# Mutating a minibinder against a CinA C-terminal domain-containing protein

The target was a CinA C-terminal domain-containing protein from Pseudomonadota.

Target sequence: MMTTEINLRLAEQLGETLKQKGWTITCAESCTGGGIGYAITSTSGSSSWFEQGYITYSNDVKERLLGVHHDTLIVHGAVSAQTAEEMAQGALKAAKADIAIAVSGIAGPDGGSPEKPVGTVWFGLALADKVVSVHQRFEGDRQQVREQAITFALQQALALLA

Starting binder sequence: MSSFADFGTPEGRKFRIFLELLPELPQSIYLQIKSFAEQMAEKKRIPSDEDIEKFLKLIEIIIKVYLDEMRRRGVIPPPNQ

Folding the sequences together gives this model.
């Protein structure tokens, strides 16, 4: 419950920063299901810095919509540094935005492995000339993993703009 | 009379909200510290002054966000009450 309010405050700060830069942001969401876009659009006037976000809940849509390479998905999987970076770069290009953030992870309760346990989430962040990725293993149930990923994504976008 | 242990009072309800908020801020900061450390380890380098400055700016933003939410929810009194 408190996490939702924190996301609103983070999104307000993010919007203020983007407004000062004259920048737009986009997002590419898988396990978060649109929660990042929801948080960003909760700020009044957010259409000035957020025009579109992408919910790429399947690998096929990651390929078709964001141009994620088929071989990347085969070799590294959807939850990987490589896929998250390609999702972010694809979203940046498709939206013609100044910054993109992508999230791909395993919210559970199923879908984990020893190498990528439940709670593993990769984040990709892209600017015109830079792409980076980070990951976390969040604890908790499916809802808690998703909520933490949304919070972390907003924080990472703020970190890239600092 | 107020009692912080009695959640039926306004003070007790505020204290319960404070106890719910308290672990979220340190946990959020911990996750960012962990991420920062892992990024430096992956790059096999010591953080530069610029890396540290950007990281500290993020931590400051996070703390301000949590403090503002605590004020909005009445856990911390507004400055002009």
């Amino acid at each position: 419950m408190m996490t939702t309010e924190i996301n609103l405050r983070l999104a307000e700060q993010l919007g203020e920063t983007l407004k000062q830069k004259g920048w737009t942001i986009t997002c590419a969401e898988s396990c978060t299901g649109g929660g990042i876009g929801y948080a960003i659009t909760s700020t009044s006037g957010s259409s000035s810095w957020f025009e579109q976000g992408y919910i790429t809940y399947s690998n096929d849509v990651k390929e078709r919509l964001l141009g994620v390479h088929h071989d990347t998905l085969i070799v590294h999987g959807a939850v990987s540094a490589q896929t998250a970076e390609e999702m972010a770069q694809g979203a940046l290009k498709a939206a013609k935005a100044d910054i993109a953030i992508a999230v791909s992870g395993i919210a559970g309760p199923d879908g984990g492995s020893p190498e990528k346990p439940v709670g593993t989430v990769w984040f990709g962040l892209a600017l015109a000339d830079k792409v980076v990725s980070v990951h976390q293993r969040f604890e908790g149930d499916r809802q808690q993993v998703r909520e933490q990923a949304i919070t972390f994504a907003l924080q990472q976008a703020l970190a890239l703009l600092a | 009379m107020s009692s912080f242990a009695d959640f039926g009072t306004p003070e007790g309800r505020k204290f319960r909200i404070f106890l719910e908020l308290l672990p979220e801020l340190p946990q959020s900061i911990y996750l960012q510290i962990k991420s920062f450390a892992e990024q430096m380890a992956e790059k096999k380098r010591i953080p530069s002054d610029e890396d540290i400055e950007k990281f500290l700016k993020l931590i400051e933003i996070i703390i301000k966000v949590y403090l503002d939410e605590m004020r909005r929810r009445g856990v911390i009194p507004p400055p002009n009450q």

All structures and binding outcomes described here came from computer predictions of the complex, not from measurements.

1. With Leu58Phe in place, the binder was predicted to fall far short of the template, meaning the best design so far, which at this point was the starting sequence. Leu58, on the binder's second helix, had rested against the target's Gln155 and Ala159. The mutant could not be placed reliably on the target, so there were no new contacts to inspect. The larger, stiffer ring may have been hard to accommodate in this particular sequence, and the template kept its leucine.

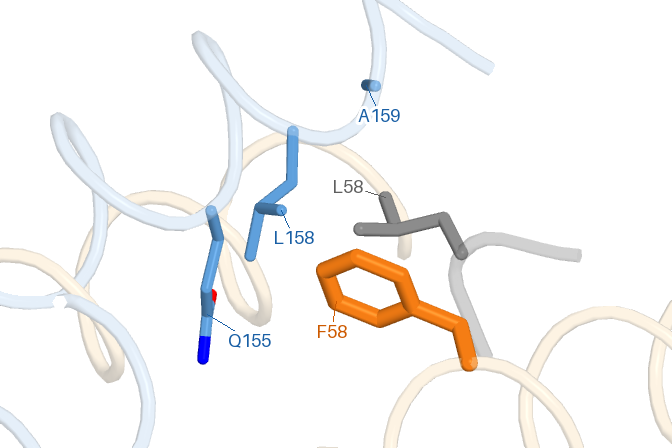
Leu58Phe overlaid on the template's pose near target Gln155, Leu158 and Ala159, with the old side chain in gray, the new one in orange and target residues in blue. These views use one predicted model apiece and draw its polar contacts as dashes; the text goes by what most predictions agree on, which may be fewer bonds.

2. In the Ser28His mutant, predicted recognition of the target was far poorer than in the template. Ser28, on the first helix, had made a hydrogen bond to the target's Gln155, and with histidine no dependable binding arrangement emerged. A bulky ring may have been unable to take over from the small hydroxyl at such close range. Serine stayed.

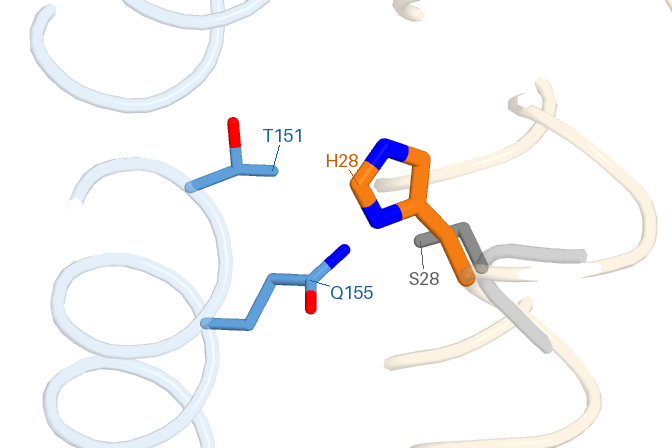
Ser28His beside target Thr151 and Gln155.

3. The triple mutation Gln32Asn/Ser35Ala/Ile52Val improved predicted binding. On the first helix, the shorter Asn32 preserved glutamine's hydrogen bonds to target Gln155 and Gln156 and its contact with Phe152. Ala35 lay against that same target ring, as serine had, while position 52 on the second helix had no lasting contact in either form. Elsewhere, binder Lys34 gained a hydrogen bond to target Gln136, and binder Lys54 and Ile61 met target Ala162 and Gln13, respectively. Binder Glu24 and Gln39 lost their packing against target Met2 and Val134. The smaller side chains may have let the helices settle differently, but no single mutation could be credited. This mutant became the template.

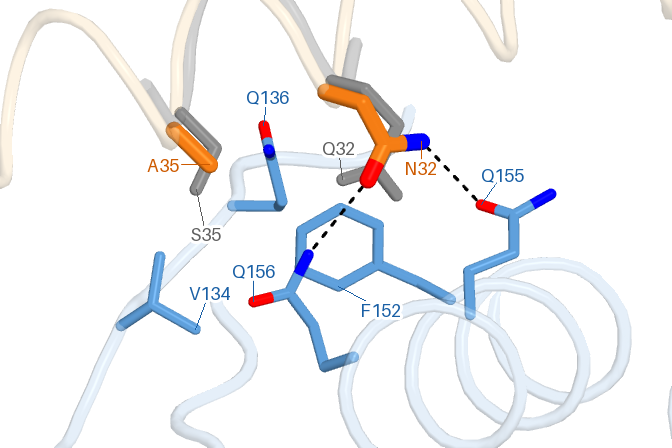
Gln32Asn and Ser35Ala with target Val134, Gln136, Phe152, Gln155 and Gln156.

4. Carrying Ser28Asp, the binder was predicted to do much worse than the template. Serine's hydrogen bond to target Gln155 gave way to a complex too uncertain to interpret. Bringing a charged group into an interface costs it some of its surrounding water, and this template may have offered too little in return. The mutation was dropped.

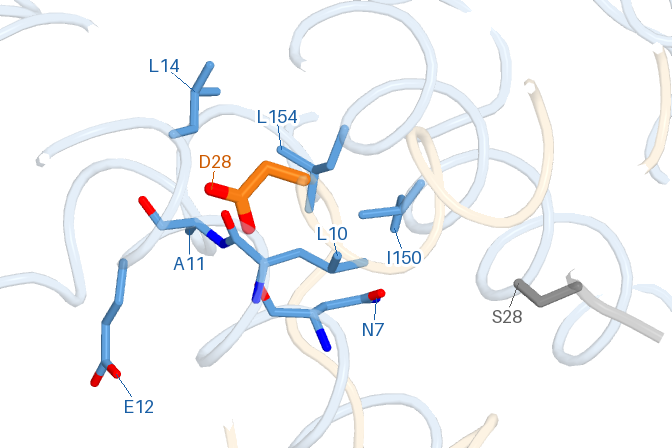
Ser28Asp overlaid on the template's pose, with target Asn7, Leu10, Ala11, Glu12, Leu14, Ile150 and Leu154.

5. In the Arg73Gln mutant, modelled recognition of the target improved over the template. Both the old and new side chains, late in the second helix, leaned on the target's Met2, so the contacts did not explain the gain. One possibility was that removing a positive charge helped in a region where binder Arg72 sat close to target Arg9. Gln73 was carried forward.

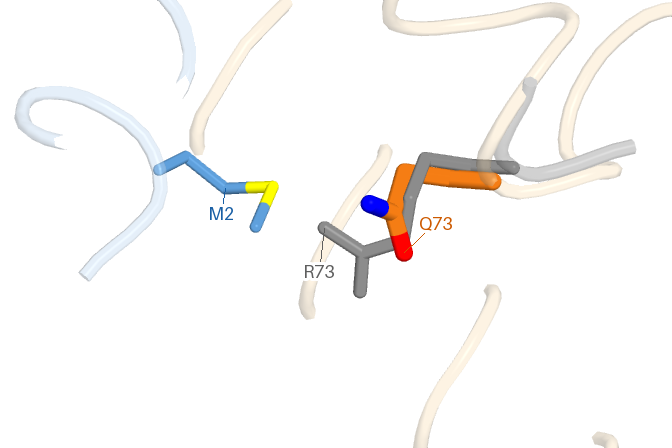
Arg73Gln next to target Met2.

6. For Glu24Thr/Lys34Thr/Val65Gln, the computed result was a large loss of binding. In the template, binder Glu24 and Lys34 had hydrogen-bonded to target Thr3 and Gln136, while Val65 on the second helix nestled against target Ile6, Arg9 and Leu10. The mutant had no trustworthy placement. The threonines may have been too short to keep those bonds, and glutamine too polar for a largely greasy patch, but these effects could not be separated. None of the mutations was kept.

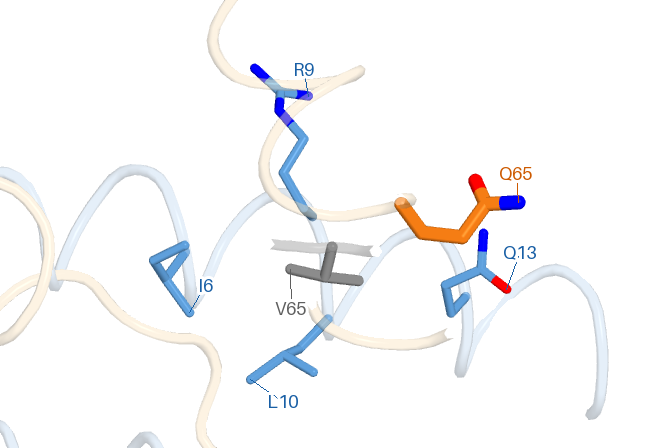
Val65Gln overlaid on the template's pose, with target Ile6, Arg9, Leu10 and Gln13.

7. With Tyr66Leu/Gln73Lys, the binder lagged far behind the template in the predictions. Tyr66 and Gln73 had covered the target's Ile6 and Met2, respectively, and without them the model found no convincing fit. Leucine gave up a broad aromatic surface, and lysine restored a positive charge where removing one had just helped. Either could have contributed, and the template stood.

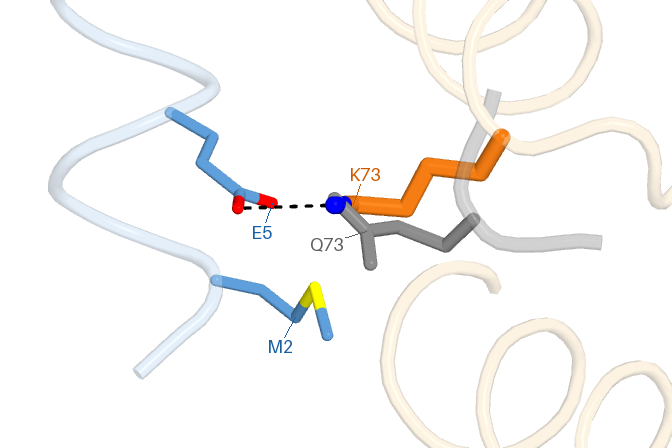
Gln73Lys near target Met2 and Glu5.

8. In the Lys34Tyr/Val65Lys mutant, recognition was expected to be much poorer than in the template. The mutations replaced the side chain that bonded to target Gln136 and the one that sat on target Ile6, Arg9 and Leu10, leaving the binder's position unresolved. Lysine at 65 would plausibly be uncomfortable among hydrophobic groups and beside an arginine. However, as in mutant 6, position 34 changed too, so the loss could not be pinned on either site. Both mutations were discarded.

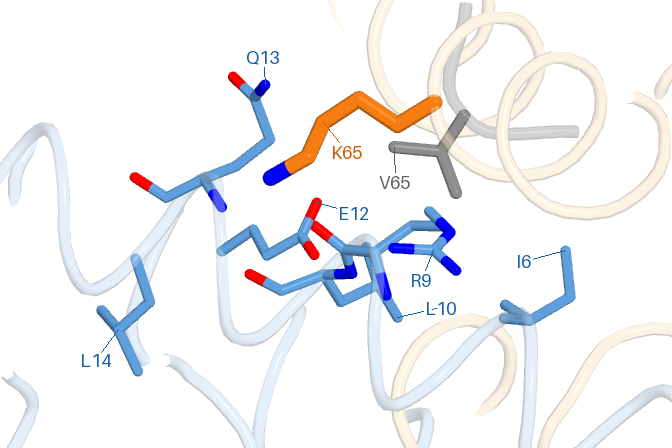
Val65Lys overlaid on the template's pose, with target Ile6, Arg9, Leu10, Glu12, Gln13 and Leu14.

9. The single mutation Pro26Leu strengthened predicted binding. Neither residue made a persistent contact with the target, so any explanation had to be indirect. Proline lacks the backbone amide hydrogen that a helix uses for its internal bonds, whereas leucine is a good helix former. The swap may therefore have steadied the first helix close to its binding residues. Leu26 joined the template.

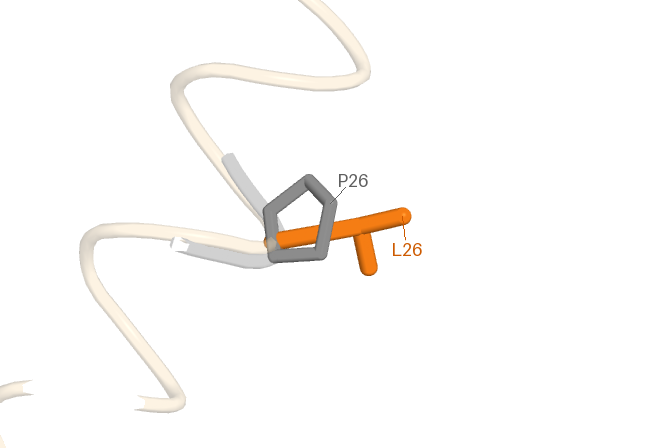
Pro26Leu, with no target residue near enough to be drawn.

10. With Asn32Glu/Gln39Lys in place, the binder was predicted to underperform the template. Glu32 retained the hydrogen bonds to target Gln155 and Gln156 and added packing against Phe152, which Asn32 lacked in this template. Binder Gln39 had only grazed target Ser133, Val134 and Gln156, and Lys39 found no steady partner. Binder Ile17 also lost touch with target Met2. The new charges or the lost contacts may have outweighed the added packing, and the pair was left behind.

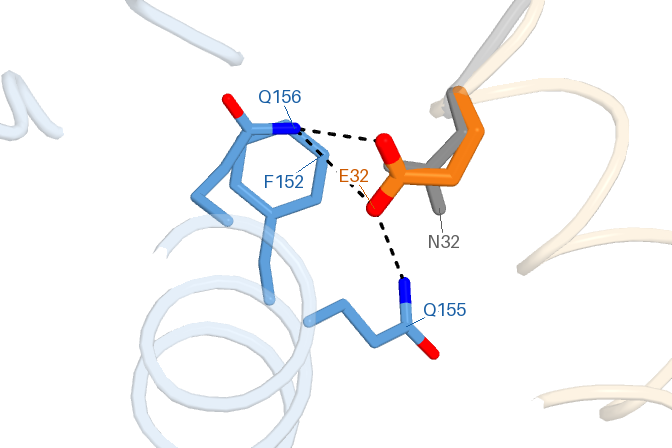
Asn32Glu with target Phe152, Gln155 and Gln156.

11. In the Asn32Gln mutant, computed recognition was about equal to the template's. Restoring the original glutamine kept the hydrogen bonds to target Gln155 and Gln156 and regained contact with Phe152, without a clear benefit. Either neutral amide seemed to serve, which suggested that the gain in mutant 3 need not have come from shortening this side chain. Asn32 remained.

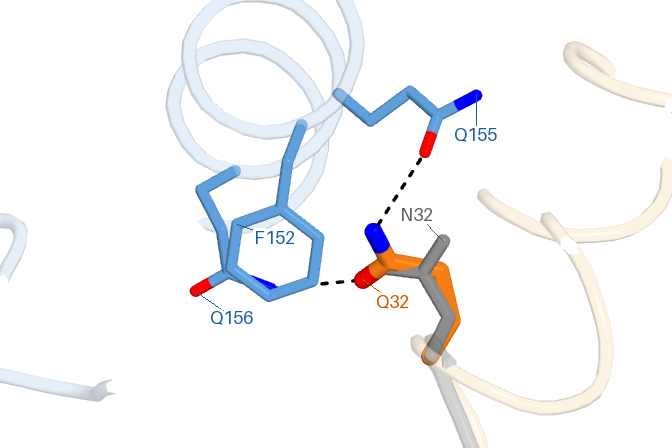
Asn32Gln with target Phe152, Gln155 and Gln156.

12. Together, Glu20Gly/Lys54Tyr/Leu58Phe weakened predicted binding. Tyr54 kept lysine's contact with target Ala162 and added hydrogen bonds to the target backbone at Ala159, Leu160 and Ala162. Phe58 touched target Gln155 as well as Leu158 and Ala159, which leucine already reached. On the first helix, however, Gly20 lost glutamate's packing against target Met2. That loss, or glycine's tendency to loosen helices, may have outweighed the additions. The template was unchanged.

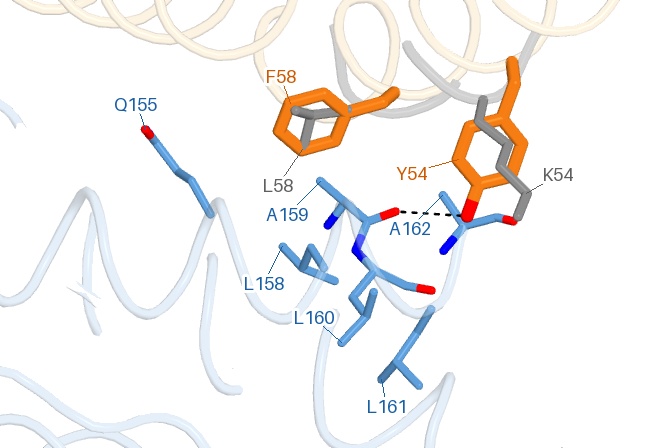
Leu58Phe and Lys54Tyr with target Gln155 and Leu158 through Ala162.

13. Bearing Glu24Met/Leu58Phe, the binder was predicted to outbind the template. Glu24 had only brushed target Met2, Thr3 and Ile6, whereas the flexible, nonpolar methionine settled against them. Phe58 again added target Gln155 to the contacts with Leu158 and Ala159. Binder Glu20 gained packing against target Met1 and a hydrogen bond to the backbone of Met2, and binder Glu69 formed a salt bridge with target Arg9. Better hydrophobic coverage by Met24 was a plausible cause, although it was never tested alone. Given mutant 1, tolerance of Phe58 seemed to depend on the surrounding sequence. Both mutations entered the template.

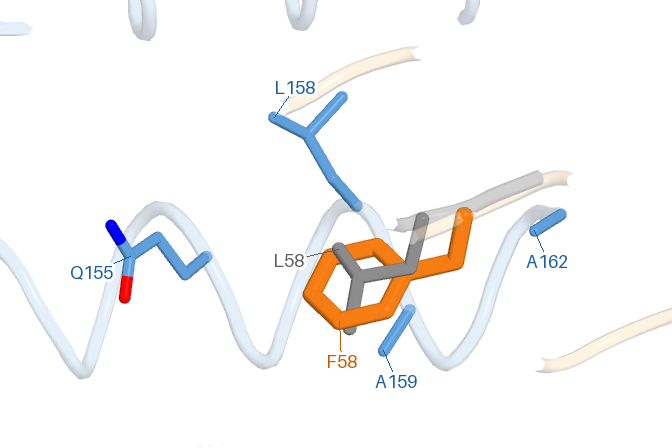
Leu58Phe with target Gln155, Leu158, Ala159 and Ala162.

14. When Ser28Asp was made in this template, predicted recognition stayed about the same. Aspartate kept serine's hydrogen bond to target Gln155 and also packed against it. Meanwhile, binder Leu31 lost contact with target Phe152, and binder Lys34 lost its bond to target Gln136. The same mutation had been very damaging in mutant 4, so the changes adopted since then may have made the interface more forgiving. Ser28 was retained.

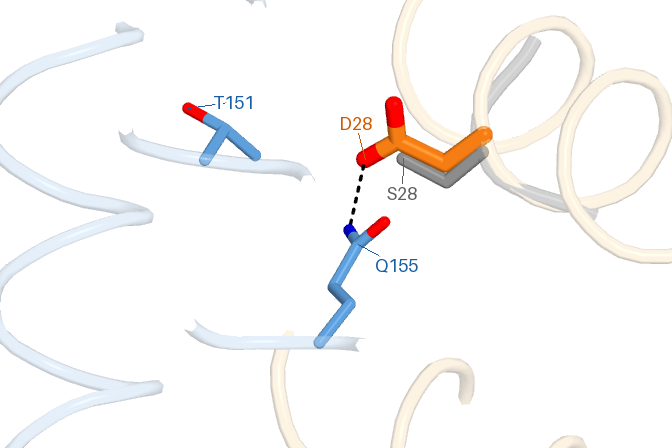
Ser28Asp beside target Thr151 and Gln155.

15. After Ile46Leu, modelled binding held roughly level. This position lay in a binder loop and had no stable contact with the target before or after, consistent with little effect from exchanging similar hydrophobic side chains. The template kept Ile46.

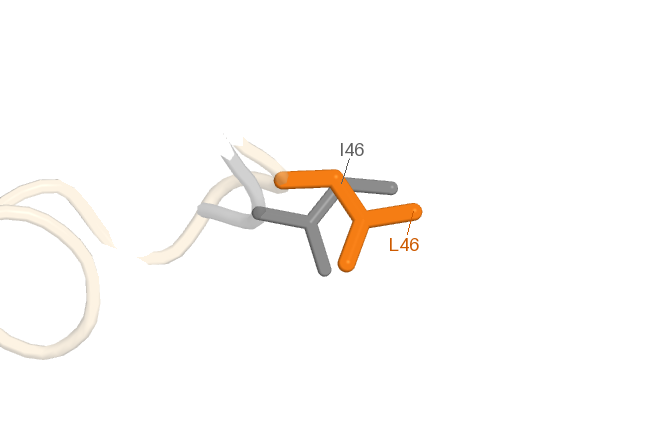
Ile46Leu, with no target residue close enough to be shown.

The best design overall was mutant 13, which was predicted to bind far better than the starting sequence and had a confidently modelled interface. It carried Glu24Met/Pro26Leu/Gln32Asn/Ser35Ala/Ile52Val/Leu58Phe/Arg73Gln.

Final binder sequence: MSSFADFGTPEGRKFRIFLELLPMLLQSIYLNIKAFAEQMAEKKRIPSDEDVEKFLKFIEIIIKVYLDEMRRQGVIPPPNQ

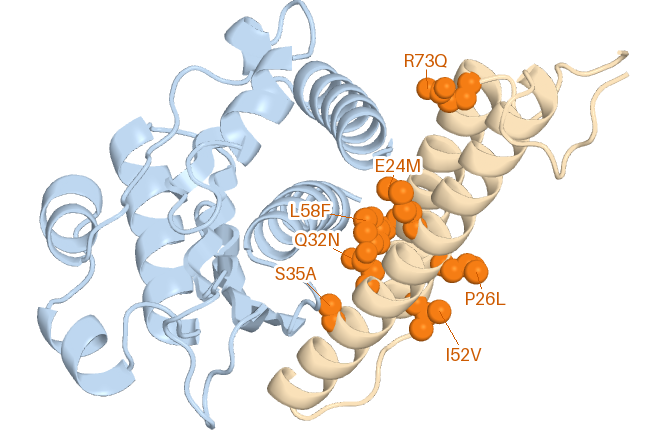
The whole final complex, with the target in pale blue, the binder in pale orange and side chains that differ from the start as orange spheres.

Against this target, the predictions favored mostly nonpolar coverage of the helix bearing Met2, Ile6 and Leu10. The binder supplied it through Ile17, Leu21, Met24, Val65 and Tyr66. Around that patch, binder Glu20 bonded to the target backbone, binder Glu69 paired with target Arg9, and neutral glutamine did better than arginine at binder position 73.

Around target Gln155 and Gln156, the favored partners were a small hydrogen-bonding residue at binder position 28 and a neutral amide at 32. Nearby, binder Leu31 covered target Phe138 and Phe152, and binder Lys34 bonded to target Gln136. Binder position 58 offered a hydrophobic side chain to target Leu158 and Ala159, with phenylalanine part of an improvement only alongside Met24.

Within the binder, the predictions argued against histidine at 28 and proline at 26. They also cast doubt on glycine at 20, polar or charged residues at 65, replacing Lys34 or Tyr66, and new charges at 32, 39 or 73, although those mutations were only made in combinations. Asp28 and Phe58 were each very costly in one template and acceptable in another, so both would need checking again in any new sequence.